The target is a cupin domain-containing protein.

Target sequence: MSIARLYTGDDGQSHIEEMSADSHPELASLQSTTGIVFRTFEPGYFSDWHTAPRRQFVITLEGEVEIGLGDGTLHRFGPGHAMLAEDLSGKGHTTRAVGDKPRVTATVPLSG

Starting antibody Fv, numbered sequentially along each chain: VH: QVQLVQSGAEVKKPGASVKVSCKASGYGSTIYEVNWMRQAPGQGLEWMGWIYGYKDKTTYADKFQGRVTFTLDTSISTAYMELSRLRSDDTAVYYCARVLSEDTGYALAYWGQGTLVTVSS VL: DVVMTQSPLSLPVTLGQPASISCRSSQSLFDGFYTVERHWYLQKPGQSPQLLIYLTLLRASGVPDRFSGSGSGTDFTLKISRVEAEDVGVYYCMQKSRNTITFGQGTKLEIK

Co-folded model of the target and the binder:
Amino acid sequence: MSIARLYTGDDGQSHIEEMSADSHPELASLQSTTGIVFRTFEPGYFSDWHTAPRRQFVITLEGEVEIGLGDGTLHRFGPGHAMLAEDLSGKGHTTRAVGDKPRVTATVPLSG
Amino acid sequence: QVQLVQSGAEVKKPGASVKVSCKASGYGSTIYEVNWMRQAPGQGLEWMGWIYGYKDKTTYADKFQGRVTFTLDTSISTAYMELSRLRSDDTAVYYCARVLSEDTGYALAYWGQGTLVTVSS
Amino acid sequence: DVVMTQSPLSLPVTLGQPASISCRSSQSLFDGFYTVERHWYLQKPGQSPQLLIYLTLLRASGVPDRFSGSGSGTDFTLKISRVEAEDVGVYYCMQKSRNTITFGQGTKLEIK
Repeated sequence: MSIARLYTGDDGQSHIEEMSADSHPELASLQSTTGIVFRTFEPGYFSDWHTAPRRQFVITLEGEVEIGLGDGTLHRFGPGHAMLAEDLSGKGHTTRAVGDKPRVTATVPLSG
Repeated sequence: QVQLVQSGAEVKKPGASVKVSCKASGYGSTIYEVNWMRQAPGQGLEWMGWIYGYKDKTTYADKFQGRVTFTLDTSISTAYMELSRLRSDDTAVYYCARVLSEDTGYALAYWGQGTLVTVSS
Repeated sequence: DVVMTQSPLSLPVTLGQPASISCRSSQSLFDGFYTVERHWYLQKPGQSPQLLIYLTLLRASGVPDRFSGSGSGTDFTLKISRVEAEDVGVYYCMQKSRNTITFGQGTKLEIK
């Protein structure tokens, strides 16, 4: 169970860094959002290389996700994980719903 | 930018089969999921089904069950649709399409240029 | 069996005037987390369909802000605030259920 950020590095590649209250004290403060949407993806749903469309939290409620980065690494997350997706430029990342259960997400775009 | 390029027009006789290809090109163009639609002359869009590269899972619309087969060849980023026992009312433009990303869900963001299949005696 | 009822089927519009196209789905909402998706496409003369509005409300990349979507329950609507000549074509609503995609019959928009 963790909170992480997905961001574009100086190399034009997406990177994942863990977030904590110590490293990111803003997590303990109210953040402005534009809304929330819930979606369901069948196992195997694949998003090829893409950037985040805007700064947003993507929360996995059920199922598992596999995030692919430009260095060839694969990162797997399950229920209770939140990703702040903010890799708005560069190569981006891949996303795959994995495992046998549908992936259920809540996506929360930030205002600003 | 991902592009879907389909094979060229086909003329077939009733009872034959046709195999339409759909090749993804461009950066990051791995093909793991494809939807197939068709459009008869002067008619609306009709969904034929989909295939995912995850265990080659397929779903065929009821109307086409038993006559259509979808396959993927991920090594060349190409999907195929084969329709057998062709009839004159199978004359249509056939489209492949795929999603963009989880942010757009199952919306079909990329479409091939279409392949005209004419079935005539 | 999902039935999509699109209206009107023919829509002659004067340049600069608003246009509205509606769709109604016969499907009840799924129980649990399975969400139904609703999208709009435009097929310009001689072209492949292109995505206009996804998830009922959101404009696809490059779509002008004169296009908007709305919906509630089983009904959803596409609006064009001021019709331009480039808007001519056939508009299709689409619904994604868990195992199927269903298109509406199409609305042919013409400049009168």

All structures and outcomes here come from computation, not experiment.

## Mutant 1: Ser101 and Tyr34

Heavy-chain serine 101 changes to tyrosine, and light-chain tyrosine 34 to phenylalanine. Ser101 touches target His50 and makes a backbone hydrogen bond to Tyr45, while Tyr34 rests against target Thr40 and Pro102.

After these changes, the binder is predicted to bind far more loosely, so the starting design remains the reference. No reliable complex emerges to show which change is responsible.

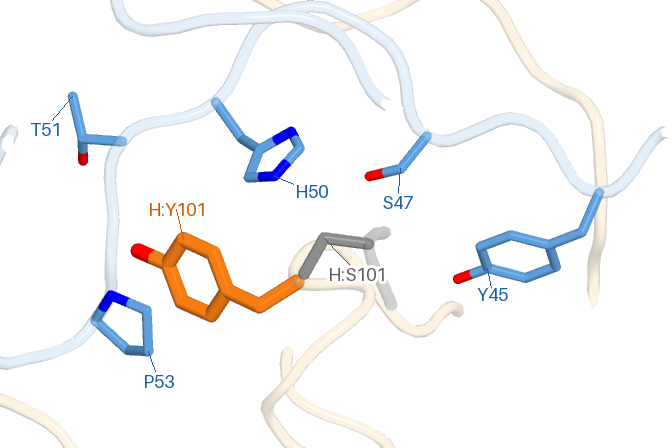
Heavy-chain serine 101 to tyrosine, old side chain gray and new orange, with target Tyr45, Ser47 and His50 in blue. Throughout, dashed lines are the polar contacts of just the one model drawn; the text goes by what most predictions agree on, which may be fewer bonds.

## Mutant 2: Glu102 and Asp103

In the heavy chain's CDR-H3 loop, glutamate 102 changes to lysine and aspartate 103 to glutamine. The two acids form salt bridges with target Arg103 and Arg39, respectively.

This mutant is expected to be a far looser binder than the reference. Its placement is uncertain, but losing both acids and bringing a positive charge toward arginines is a plausible cause.

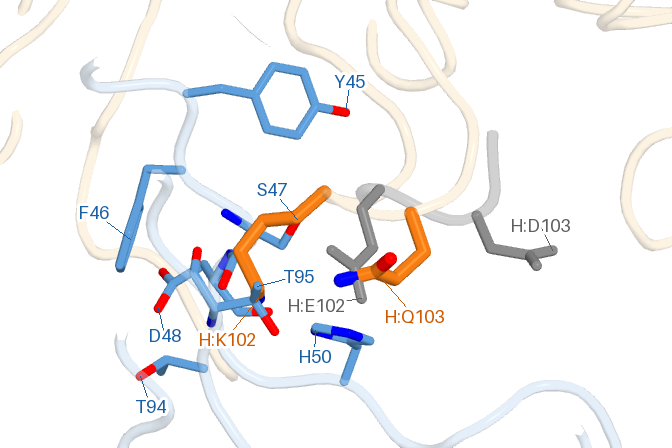
Heavy-chain glutamate 102 to lysine and aspartate 103 to glutamine, overlaid on the reference pose near target Tyr45, Ser47 and Thr95.

## Mutant 3: Asp103 and Tyr106

Heavy-chain aspartate 103 changes to tryptophan and tyrosine 106 to isoleucine. Asp103 contacts target Arg39, Pro53 and Gln56. Tyr106 lies against target Phe41 and Tyr45 and hydrogen-bonds to the Glu42 backbone.

The prediction for this pair: a much worse binder, with no dependable structure. Tryptophan cannot supply the salt bridge, and isoleucine lacks tyrosine's ring and hydroxyl, so either could be to blame.

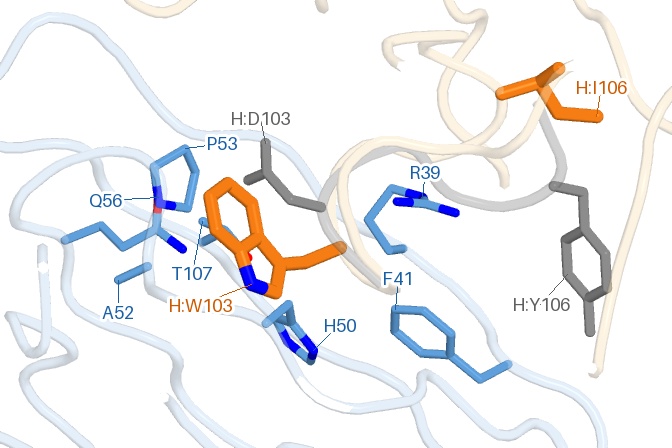
Heavy-chain aspartate 103 to tryptophan and tyrosine 106 to isoleucine, with target Arg39, Phe41 and Gln56.

## Mutant 4: Tyr52 and Val99

Heavy-chain tyrosine 52 changes to lysine and valine 99 to isoleucine. Tyr52 only grazes target Pro43 and Tyr45, while Val99 sits against that same Tyr45.

Predicted affinity stays about the same, and the reference is kept. The binder shifts, but Ile99 preserves the hydrophobic contact and Lys52 finds no lasting partner, which may explain the even result.

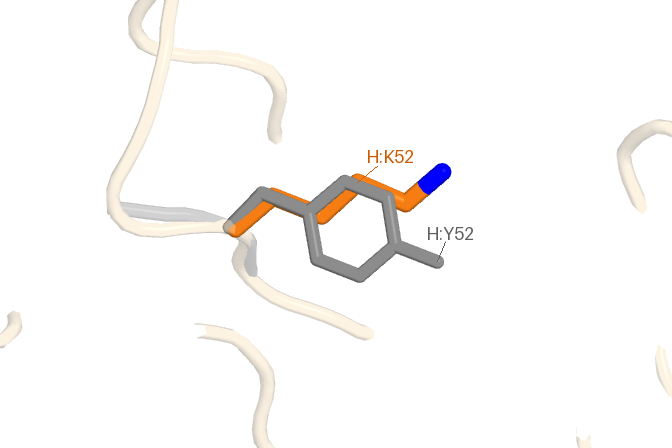
Heavy-chain tyrosine 52 to lysine, with the reference overlaid on the new pose and no target residue close enough to draw.

## Mutant 5: Thr104 and Gly105

Heavy-chain threonine 104 changes to aspartate and glycine 105 to arginine. Thr104 brushes target Arg39, and the Gly105 backbone hydrogen-bonds to target Tyr45.

After these changes, the binder is predicted to bind more loosely. Asp104 gains salt bridges to target Arg39 and Arg54, and Arg105 leans on target Tyr45 without the backbone bond. The binder also shifts, costing heavy-chain Ser29 and Tyr32 contacts. These losses seem to outweigh the new charge pairs.

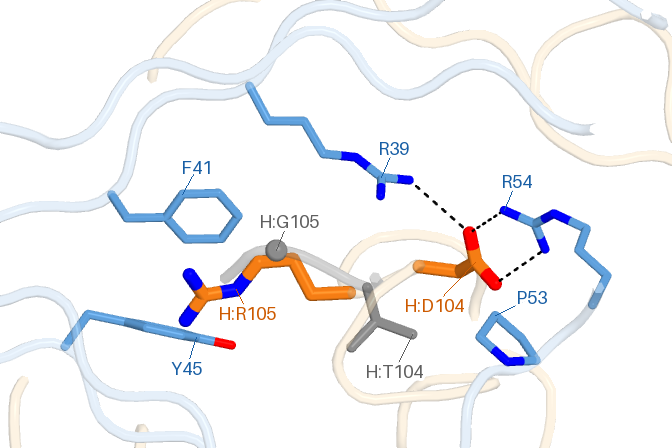
Heavy-chain threonine 104 to aspartate and glycine 105 to arginine, with target Arg39, Tyr45 and Arg54.

## Mutant 6: Tyr52 and Tyr34

Heavy-chain tyrosine 52 changes to arginine, and light-chain tyrosine 34 to phenylalanine. The first skims target Pro43 and Tyr45, and the second touches target Thr40 and Pro102.

This mutant is predicted to bind tighter than the reference and replaces it. In a shifted pose, Arg52 forms a salt bridge with target Glu42, and Phe34 nestles against target Phe38, Arg39, Thr40 and Val104. Arginine may reach an acid that lysine did not, though the more hydrophobic ring could equally be helping.

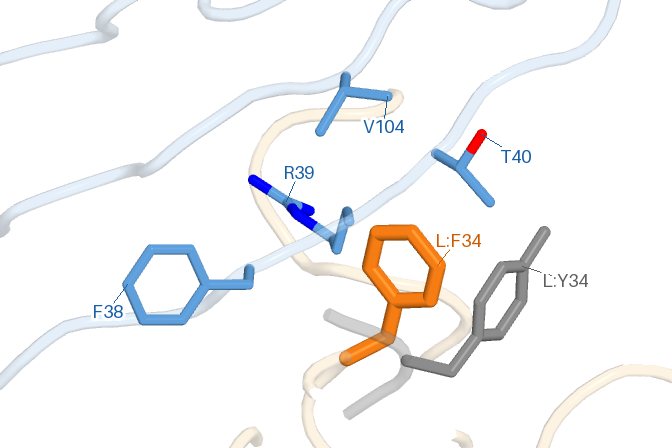
Light-chain tyrosine 34 to phenylalanine, with the reference overlaid on the new pose near target Phe38, Arg39, Thr40 and Val104.

## Mutant 7: Tyr27 and Tyr32

In CDR-H1, heavy-chain tyrosine 27 changes to aspartate and tyrosine 32 to phenylalanine. Tyr27 touches target Trp49 and Lys91. Tyr32 covers target Gly44 through Phe46, hydrogen-bonding to Glu42 and the Tyr45 backbone.

The expected result: a worse binder. The pose moves, Asp27 has no stable contact, and Phe32 touches only target Phe46 and Arg96. Losing either the ring at 27 or the hydroxyl at 32 could account for it.

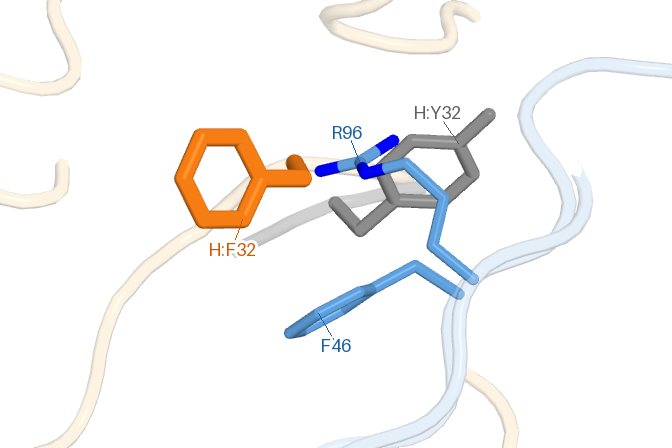
Heavy-chain tyrosine 32 to phenylalanine, with the reference overlaid on the new pose near target Phe46 and Arg96.

## Mutant 8: Glu33 and Asp103

Heavy-chain glutamate 33 changes to valine and aspartate 103 to serine. Glu33 hardly reaches target Tyr45. In this reference, Asp103 hydrogen-bonds to target His50 and Gln56 and touches Pro53.

Predicted affinity drops sharply. Val33 makes no lasting contact. Ser103 keeps target Pro53 and makes a backbone bond to Arg39, but seems too short to replace the carboxylate's hydrogen bonds.

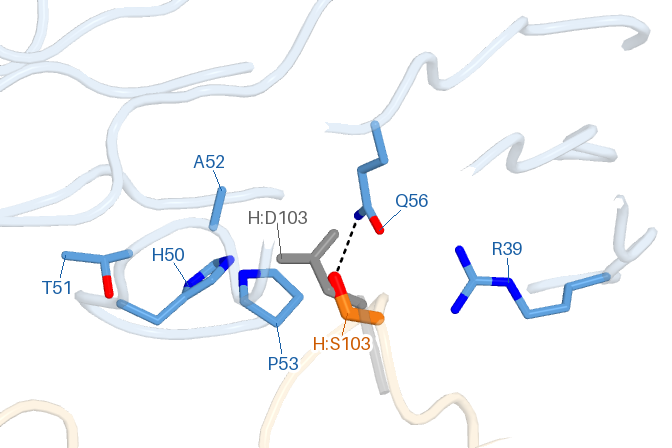
Heavy-chain aspartate 103 to serine, with target Arg39, His50, Pro53 and Gln56.

## Mutant 9: Asp103 and Thr104

Heavy-chain aspartate 103 changes to isoleucine and threonine 104 to glutamate. Both old residues touch target Pro53, and the aspartate also bonds to His50 and Gln56.

After these changes, the binder is expected to bind far more loosely. It cannot be placed reliably, but the result suggests that an acid next door does not substitute for Asp103.

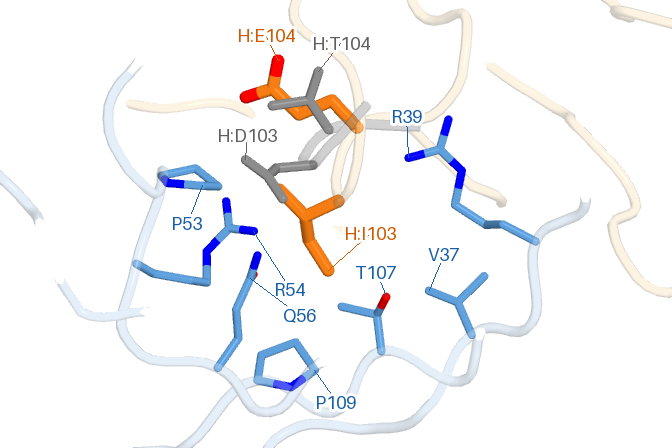
Heavy-chain aspartate 103 to isoleucine and threonine 104 to glutamate, with target Arg39, Pro53, Arg54 and Gln56.

## Mutant 10: Asp31

Light-chain aspartate 31, in CDR-L1, changes to serine. It has no consistent target contact.

The mutant is predicted to be a far looser binder than the reference. Ser31 has no such contact either, yet heavy-chain Tyr27 loses target Trp49 and its bond to Lys91. Local contacts do not explain this, and the aspartate may act indirectly through loop shape.

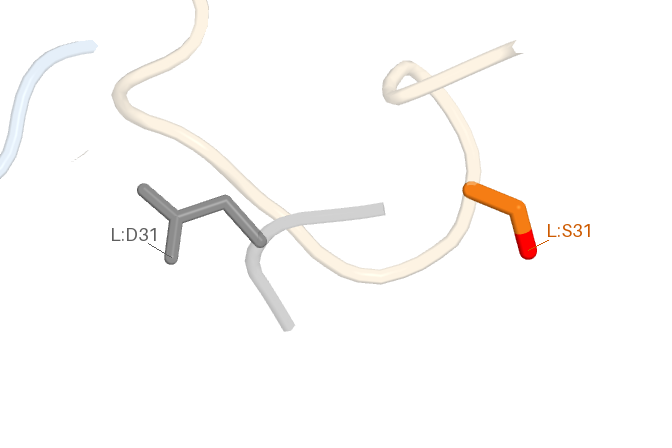
Light-chain aspartate 31 to serine, with the reference overlaid on the new pose and no target residue in range.

## Mutant 11: Ser101 and Ala109

Heavy-chain serine 101 changes to tyrosine and alanine 109 to aspartate. Ser101 touches target His50, while Ala109 does not engage the target.

The prediction: a better binder, and the new reference. Tyr101 keeps target His50 and adds a backbone bond to Tyr45, while Asp109 stays unengaged. Heavy-chain Leu100 gains a backbone bond to target Ser47, so the loop may sit better through either change. Both changes from mutant 1 are now present, suggesting that their effect depends on the surrounding sequence.

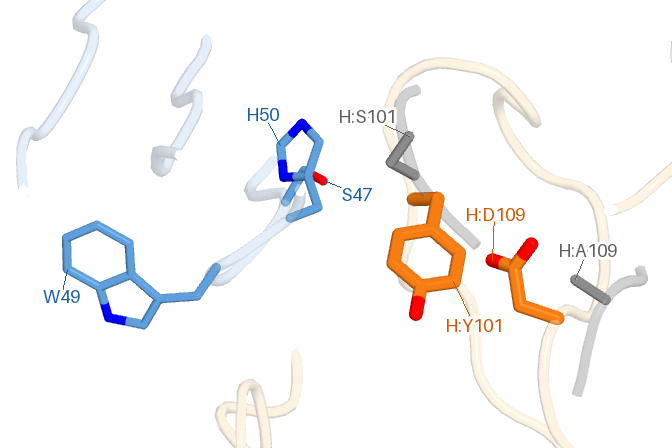
Heavy-chain serine 101 to tyrosine and alanine 109 to aspartate, with target Ser47, Trp49 and His50.

## Mutant 12: Gly53

Heavy-chain glycine 53, a CDR-H2 residue without a regular target partner, changes to aspartate.

Predicted affinity goes up, and this becomes the reference. Asp53 finds no partner either, but light-chain Thr35 gains a hydrogen bond to target Thr40, and light-chain Leu55 meets target Val37. The benefit looks indirect, perhaps because replacing glycine restrains the loop.

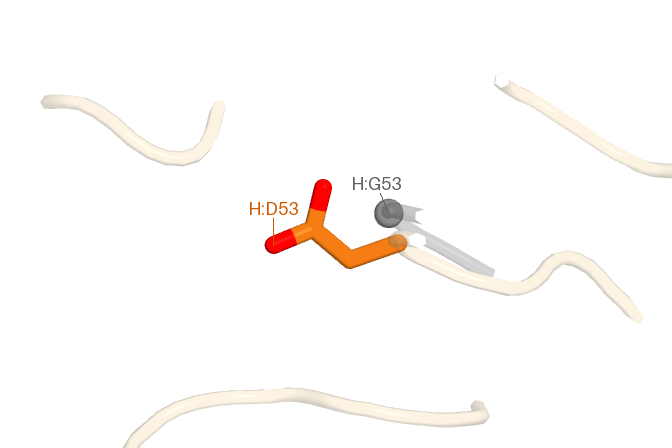
Heavy-chain glycine 53 to aspartate, with no target residue near enough to show.

## Mutant 13: Arg52

Heavy-chain arginine 52 changes to asparagine. By now, the arginine only brushes target Glu42.

After this change, the binder is predicted to bind much more loosely. Asn52 hydrogen-bonds to target Arg96 and the Gly44 backbone, but the binder moves, and heavy-chain Tyr27 and Thr30 lose contacts. The shorter side chain may favor a pose that suits CDR-H1 poorly.

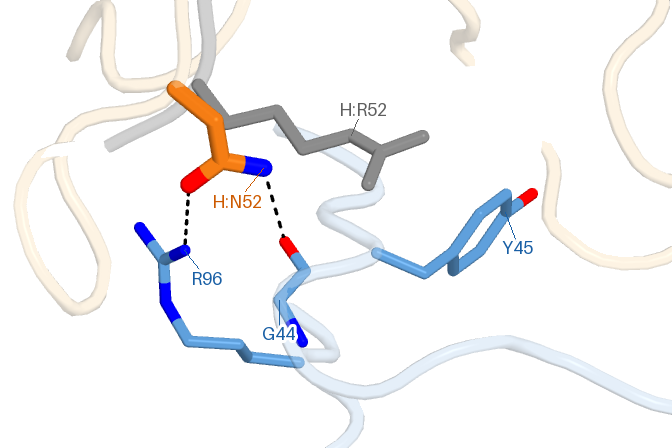
Heavy-chain arginine 52 to asparagine, with the reference overlaid on the new pose near target Gly44, Tyr45 and Arg96.

## Mutant 14: Tyr27 and Tyr32

Heavy-chain tyrosine 27 changes to threonine and tyrosine 32 to phenylalanine. Tyr27 rests on target Trp49 and bonds to the Lys91 backbone, while Tyr32 covers target Gly44 through Phe46.

This mutant is expected to bind far more weakly than the reference. Phe32 keeps its packing, but Thr27 loses hold, and heavy-chain Asp103 loses its salt bridge to target Arg39. Together with mutant 7, this points toward Tyr27, although neither isolates it.

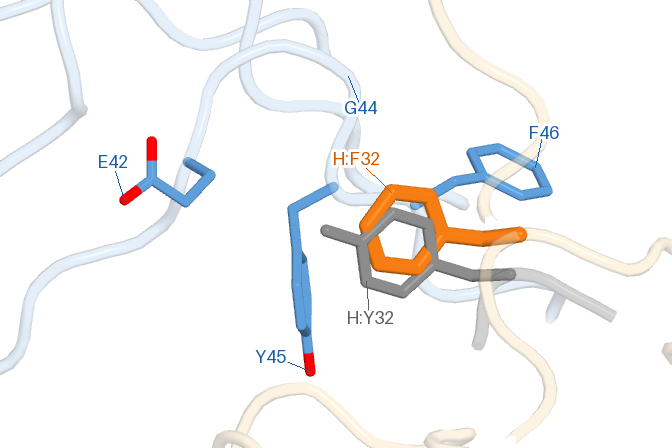
Heavy-chain tyrosine 32 to phenylalanine, with target Glu42, Gly44, Tyr45 and Phe46.

## Mutant 15: Tyr101 and Phe34

Heavy-chain tyrosine 101 changes to serine, and light-chain phenylalanine 34 to glycine. Tyr101 contacts target Tyr45 and His50, and Phe34 now lies against target Thr40, Glu42 and Pro102.

The computed outcome: a worse binder. Ser101 retains target His50 but not the backbone bond to Tyr45, and Gly34 has no side chain to pack. Removing both rings probably leaves the interface less well filled.

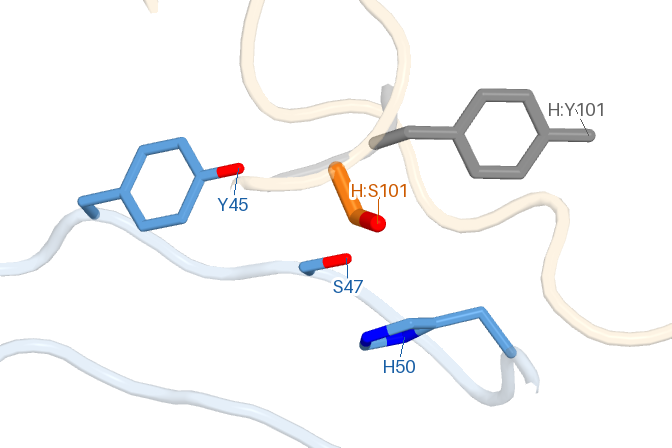
Heavy-chain tyrosine 101 to serine, with target Tyr45, Ser47 and His50.

## Mutant 16: Tyr32 and Leu100

Heavy-chain tyrosine 32 changes to aspartate and leucine 100 to proline. Tyr32 spans target Gly44 through Phe46, and the Leu100 backbone bonds to target Ser47.

Predicted affinity falls steeply, with no trustworthy pose to inspect. Aspartate may suit the aromatic patch poorly, and proline may distort a backbone used for hydrogen bonding.

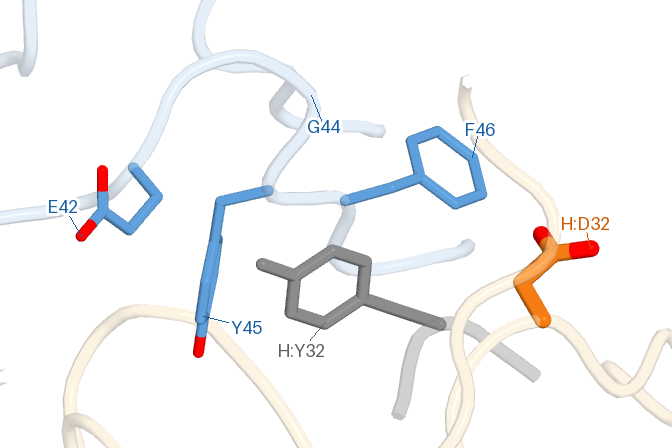
Heavy-chain tyrosine 32 to aspartate, overlaid on the reference pose near target Gly44, Tyr45 and Phe46.

## What this target wants

The best design is mutant 12, predicted to bind far better than the start. It carries heavy-chain Arg52, Asp53, Tyr101 and Asp109, plus light-chain Phe34.

Final sequence: VH: QVQLVQSGAEVKKPGASVKVSCKASGYGSTIYEVNWMRQAPGQGLEWMGWIRDYKDKTTYADKFQGRVTFTLDTSISTAYMELSRLRSDDTAVYYCARVLYEDTGYALDYWGQGTLVTVSS VL: DVVMTQSPLSLPVTLGQPASISCRSSQSLFDGFFTVERHWYLQKPGQSPQLLIYLTLLRASGVPDRFSGSGSGTDFTLKISRVEAEDVGVYYCMQKSRNTITFGQGTKLEIK

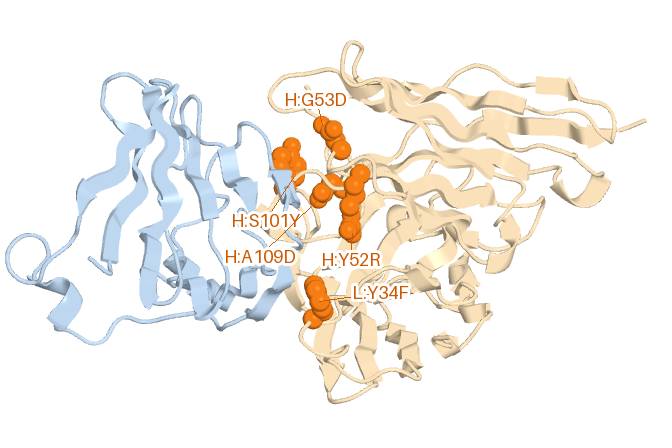
The final complex, target pale blue and binder pale orange, with side chains that differ from the start as orange spheres.

The predictions favor an acidic heavy-chain CDR-H3, with Asp103 facing target Arg39, Arg54 and Gln56, and Glu102 facing target His50 and Thr95. The loop's backbone should stay free to hydrogen-bond with target Arg39, Tyr45 and Ser47.

Around that core, they favor aromatic side chains: heavy-chain Tyr27 on target Trp49, heavy-chain Tyr32 and Tyr106 around target Tyr45, heavy-chain Tyr101 on target His50, and light-chain Phe34 on target Thr40 and Pro102. Single changes also support heavy-chain Arg52 and Asp53 and light-chain Asp31, despite little or no direct contact.

They disfavor replacing heavy-chain Asp103, trading the rings for smaller side chains, and gaining new polar contacts at the cost of dislodging CDR-H1.